An exposed isoleucine, on a helix just past a short charged loop, is the landmark of this site on a GNAT family acetyltransferase from Bacilli. A 64-residue minibinder lays two helices and a loop against the surface around it. All structures and changes in binding described here are predictions, not measurements.

Target: MLTLQQMSREEYTNYLSNAVIDYAADKITAGTWTKDEAIGLANDAFADLLPQGIDTPNEYLYTIHRSNIPIGHIWLHYKDQAAFIYDFLIFADYRNKGYGSEAMTCLEQRAKQIGAVKLSLHVFAHNKQAVHVYEKAGFQYTDHTMAKNI

Starting binder: QRFKDTKNYRSLKAIFKNRAKVSGLEEEVLIRQAVEILRLFGYSEEEAMEMAREIFEDIKKEMQ

The two are predicted to dock like this:
Amino acid sequence: MLTLQQMSREEYTNYLSNAVIDYAADKITAGTWTKDEAIGLANDAFADLLPQGIDTPNEYLYTIHRSNIPIGHIWLHYKDQAAFIYDFLIFADYRNKGYGSEAMTCLEQRAKQIGAVKLSLHVFAHNKQAVHVYEKAGFQYTDHTMAKNI
Amino acid sequence: QRFKDTKNYRSLKAIFKNRAKVSGLEEEVLIRQAVEILRLFGYSEEEAMEMAREIFEDIKKEMQ
């Protein structure tokens, strides 16, 4: 049985540094940011979204547990009856065991408990595994943002 | 523009200054971690090593 528990301050500090690095890498891969500015821009983005860190209102930062073992992270943003998944990660040792789908079911119930009637996300096109998990969970594309170099 | 004057430099320095303070890891281990991040961003091994050394020289000066 999976549970969602709010991050401790220590868990949050470790989560944040890794999340900033990973987001910068994704933005470089997507072609949105250059490698020379990416981590600074990622830091700015997280500081804007979490101005009070783990204590920021309406930002729910969870560690995913299975039998009291941490197996991943989720960051859920809530506003005006809508919830948005800013981040969702199953740690490498726990992938391909159905835990991603199980975690999405758990998160949906938690979002309803918070008051959400809609759950949305953004996923990088190059993250094929995440796209598969979300489609299997019943998410549908609303838009595509596309670019090419000229 | 020098790497030392970039947002990436300031951000990575802040991250690794904190890791050095709280982790107890040897400097060589922390430098390798920094190199791995810079490699993930697309820098060559040689570029990443030079950049990481510059960061850690600065960190050492600030922690004295």

That isoleucine is the target's I39. Nearby are the target's K35 and D36, in the loop, and a helical face made of I21, A24, A25 and I28. The starting binder is the running best until a variant improves on it.

N8Y alters the binder's first helix, where N8 hydrogen-bonds to the target backbone at K35, D36, A38, I39 and G40. Predicted affinity is lower. The variant has no reliably modelled binding mode, so I can only infer that a bulky ring fits poorly where a small amide sat.

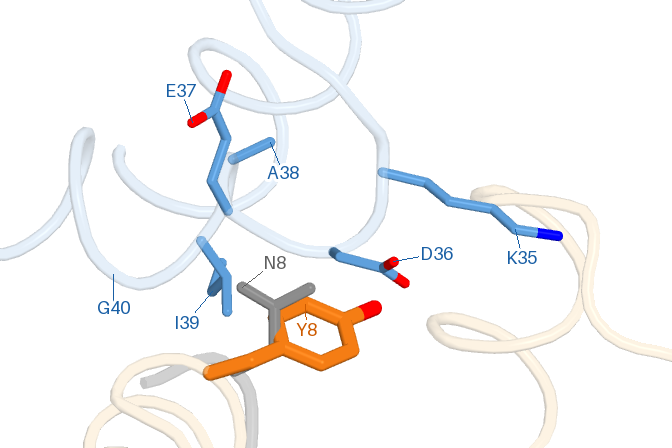
N8Y beside target K35 to G40, with the old side chain gray, the new one orange and target residues blue. Here and below, any dashes link polar atoms that lie close in one sampled model; only those that persist from model to model count as bonds in the text.

Y43E replaces a binder loop tyrosine that rests on target K35 and hydrogen-bonds to D36. The variant is inferior by the score. Its placement is uncertain; plausibly the ring is missed, and a carboxylate is unwelcome beside D36.

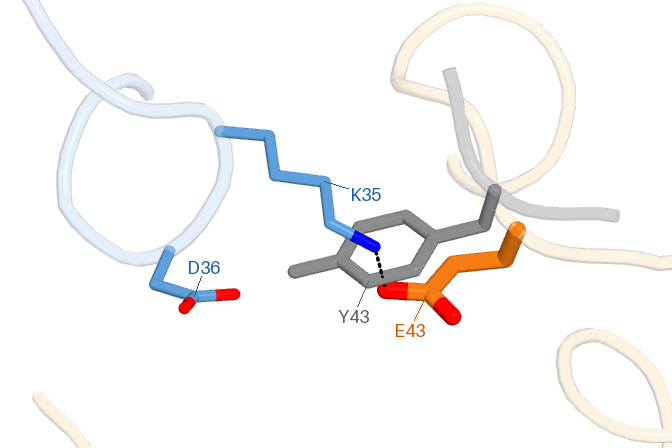
Y43E with target K35 and D36.

N8I exchanges the binder's backbone-binding amide for a branched hydrocarbon. This is predicted to be deleterious. No dependable complex emerges, perhaps because an isoleucine side chain cannot hydrogen-bond to the target loop.

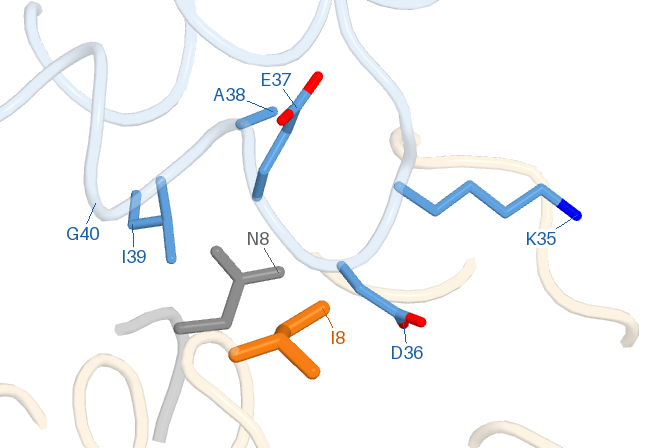
N8I with target K35 to G40.

L12I moves the branch point of a first-helix leucine that leans on target I39. Predicted affinity is lower, and the binder's position becomes unclear. The two residues are similarly hydrophobic, so shape or helix preference is the likelier cause.

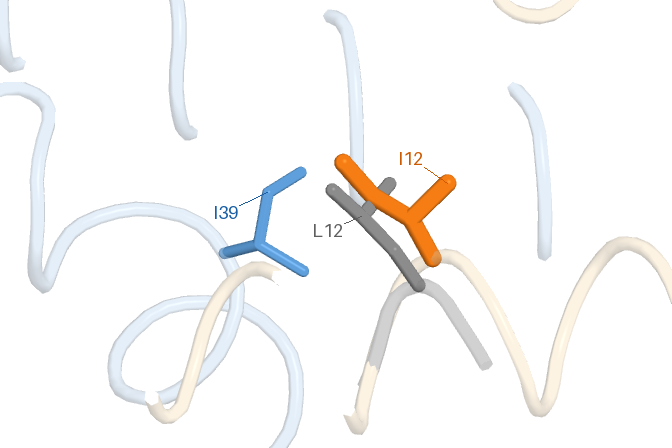
L12I with target I39.

S11R replaces a first-helix serine that touches target I39 and hydrogen-bonds to N43. The variant is inferior by the score. There is no trustworthy structure to inspect, but a long, charged side chain seems a poor neighbour for I39.

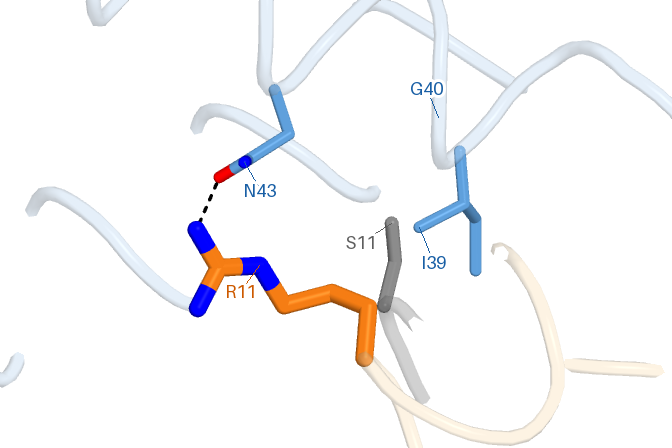
S11R with target I39, G40 and N43.

S11V puts a small hydrophobic residue in place of that serine, next to target I39 and N43. Predicted affinity is higher, and this becomes the running best. V11 gives up the hydrogen bond but lies against both residues, suggesting that compact nonpolar contact is worth more here.

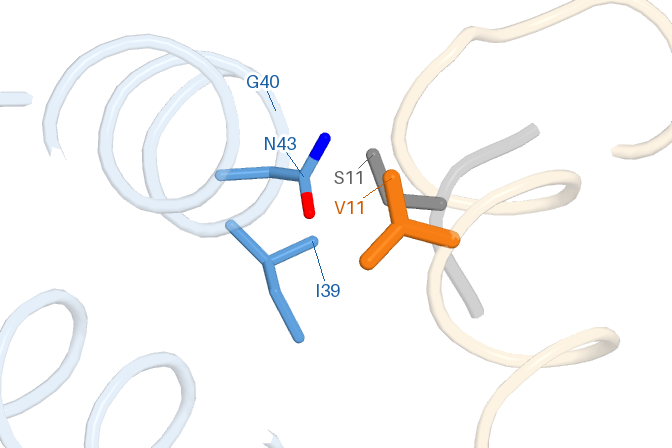
S11V with target I39, G40 and N43.

R19I, made with V11 in place, removes a first-helix hydrogen bond to target N18. It is predicted to be neutral and is not kept. I19 only grazes target S17 and I21. Elsewhere, binder I15 trades target S17 for V20 and I39, binder N18 gains a hydrogen bond to S17, and binder N8 loses its bond to K35. These shifts may roughly cancel.

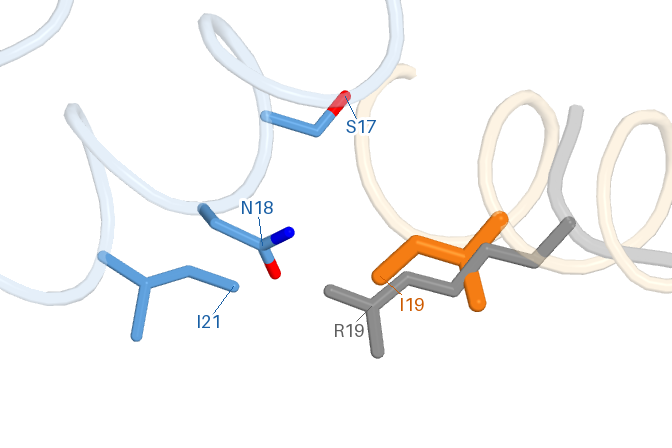
R19I with target S17, N18 and I21.

I15S shrinks a first-helix isoleucine that sits against target S17 and I21. Predicted affinity is far lower. The complex cannot be modelled with confidence, probably because serine leaves I21 without a hydrophobic partner on this helix.

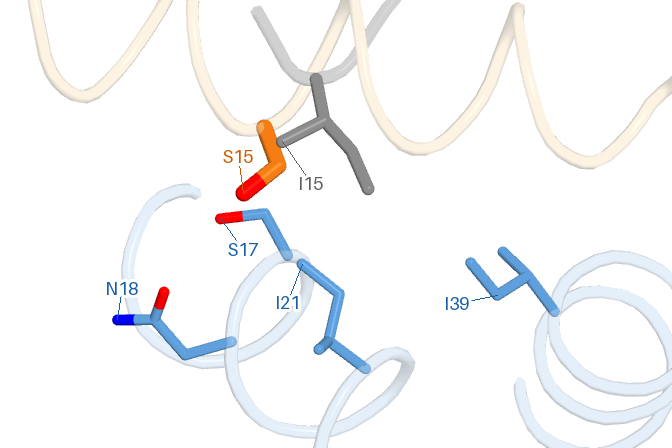
I15S with target S17, N18, I21 and I39.

Y43R puts a positive charge where the binder's tyrosine meets target K35 and D36. The variant is far inferior by the score, with no convincing bound arrangement. Arginine could in principle pair with D36, but it sacrifices the aromatic ring and may repel K35.

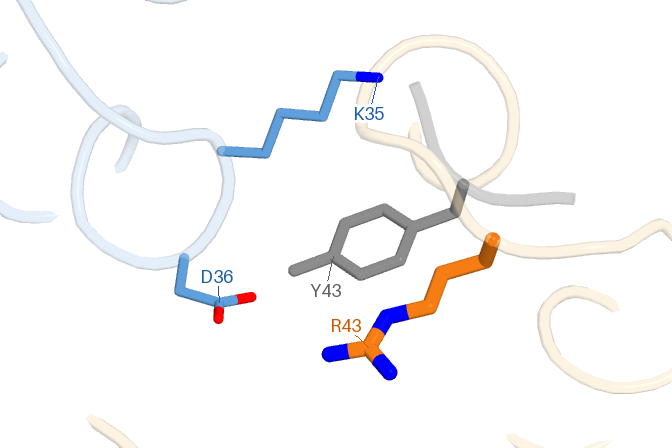
Y43R with target K35 and D36.

Y43D swaps the same ring, beside target K35 and D36, for a short acid. This is predicted to be strongly deleterious, and the binding mode is again unresolved. With both charges faring badly, the common cause appears to be loss of the broad, neutral surface against K35.

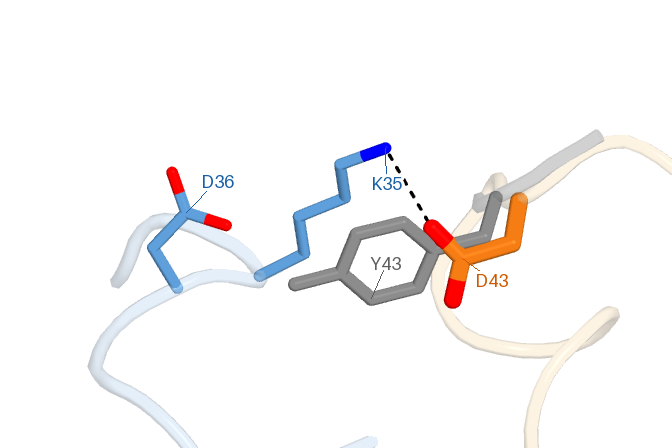
Y43D with target K35 and D36.

F41Y adds a hydroxyl to a ring on the binder's second helix, nestled among target I21, A24, A25, I28 and I39. Predicted affinity is far higher, and Y41 joins V11 in the running best. The ring still contacts A24, A25, I28 and I39, and the residue now hydrogen-bonds to the backbone of I21. Binder Y43 also gains a bond to the backbone of target K35. The likely benefit is a polar anchor added at little cost to packing.

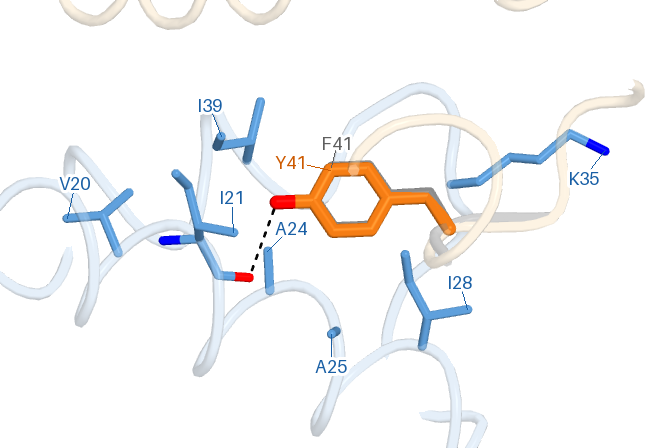
F41Y with target I21, A24, A25, I28, I39 and their neighbours.

G42D gives a side chain to a binder loop glycine that just brushes target K35. The variant is inferior by the score. The backbone of D42 hydrogen-bonds to K35, while binder Y43 loses its bond to that residue's backbone. The loop may prefer a conformation that comes more easily to glycine.

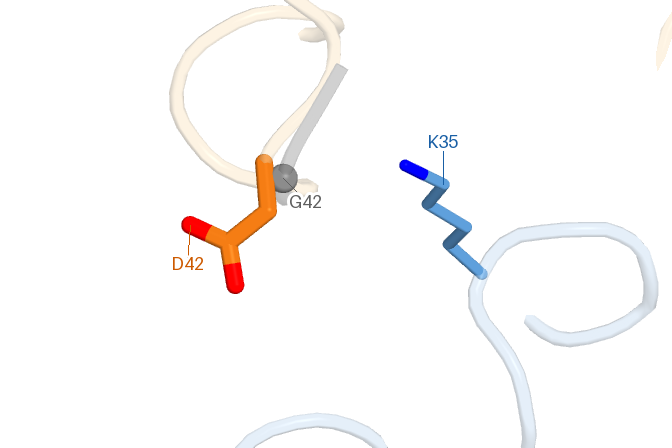
G42D with target K35.

N8E puts an acid where the running best's asparagine hydrogen-bonds to the target backbone at K35, D36 and G40. Predicted affinity is lower. E8 touches target D36, E37, I39 and G40 but makes none of those bonds. Presumably the carboxylate suffers because it cannot donate to backbone carbonyls and sits beside two other acids.

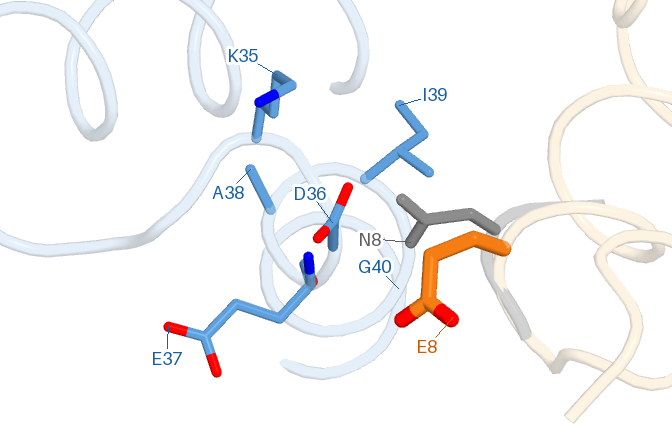
N8E with target K35 to G40.

I15L substitutes an isomer for the binder isoleucine lying on target S17 and I21. The replacement is predicted to be strongly deleterious. L15 keeps both partners and even reaches target I39, so the contacts do not explain the result. Isoleucine's particular shape may matter.

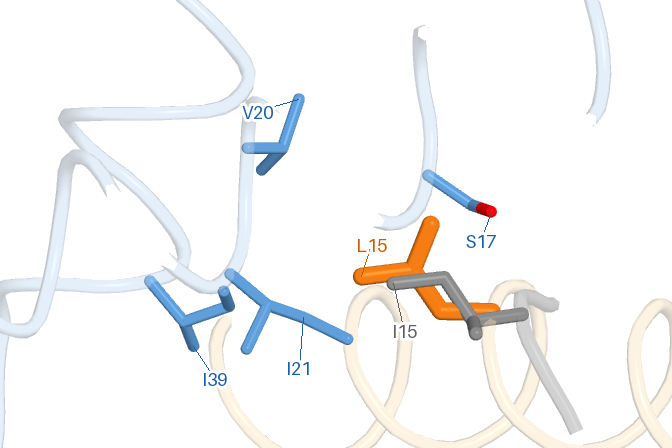
I15L with target S17, V20, I21 and I39.

N8Q lengthens by one methylene the binder amide that engages the backbone of target K35, D36 and G40. The variant is superior by the score and becomes the running best. Q8 keeps the bond to K35 and rests on D36 and I39, although the other backbone bonds go, as does the one from binder Y43 to K35. The contacts offer no clear reason for the gain; a longer neutral amide may simply reach the loop with less strain.

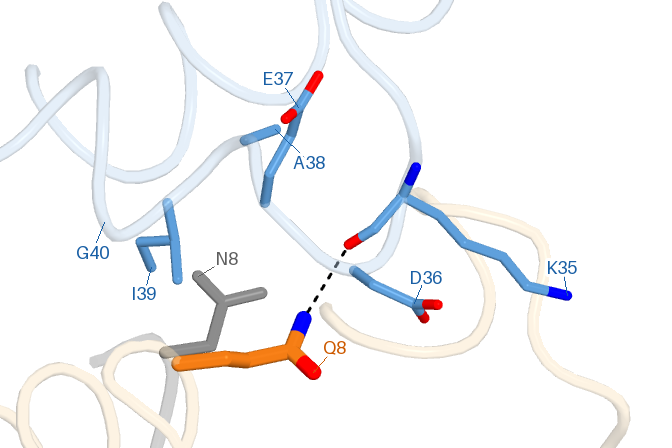
N8Q with target K35 to G40.

N18Q lengthens an amide on the binder's first helix that scarcely reaches target T13. Predicted affinity is about the same, so the running best stands. Q18 makes fuller contact with T13, which apparently counts for little at this edge of the site.

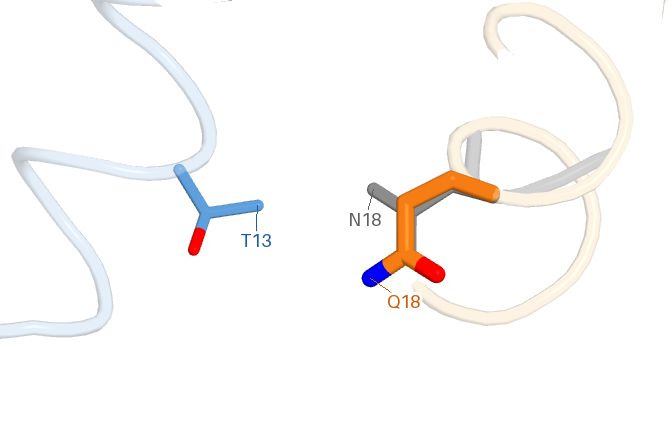
N18Q with target T13.

The best design overall is S11V+F41Y+N8Q, with a confidently modelled interface and a predicted affinity far higher than the starting binder's.

Final binder: QRFKDTKQYRVLKAIFKNRAKVSGLEEEVLIRQAVEILRLYGYSEEEAMEMAREIFEDIKKEMQ

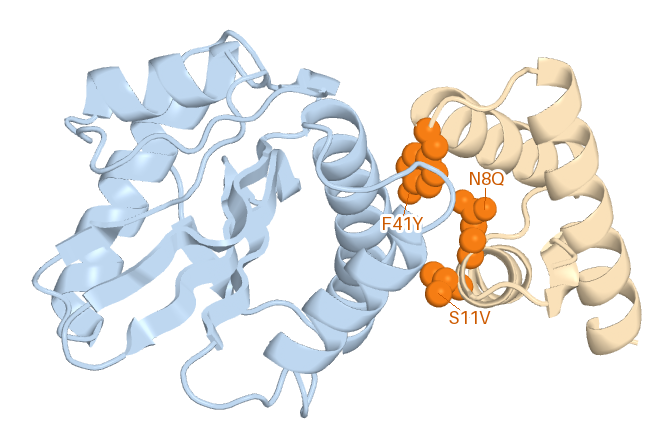
The final complex, with the target pale blue, the binder pale orange and the side chains of S11V+F41Y+N8Q as orange spheres.

For this target, the predictions favor a binder that covers I39 and I21 with closely fitting hydrophobic groups and offers neutral hydrogen-bond donors to the nearby backbone. On the binder's second helix, that means tyrosine at 41, whose ring packs while its hydroxyl can bond. On the first helix, it means a compact valine at 11, leucine at 12, isoleucine at 15 and an amide at 8, preferably glutamine. The binder loop does best with G42 and Y43 retained. Binder K7 forms a salt bridge with target D44, and binder I37 and L40 cover target I21 and A25, though their contributions are untested. Binder positions 18 and 19 are indifferent to the replacements tried.

The predictions argue against the charged residues tried at binder positions 8, 11, 42 and 43, an aromatic or branched hydrocarbon at 8, and a small polar residue at 15. They also disfavor swapping leucine and isoleucine at 12 or 15, where shape appears to matter as well as hydrophobicity.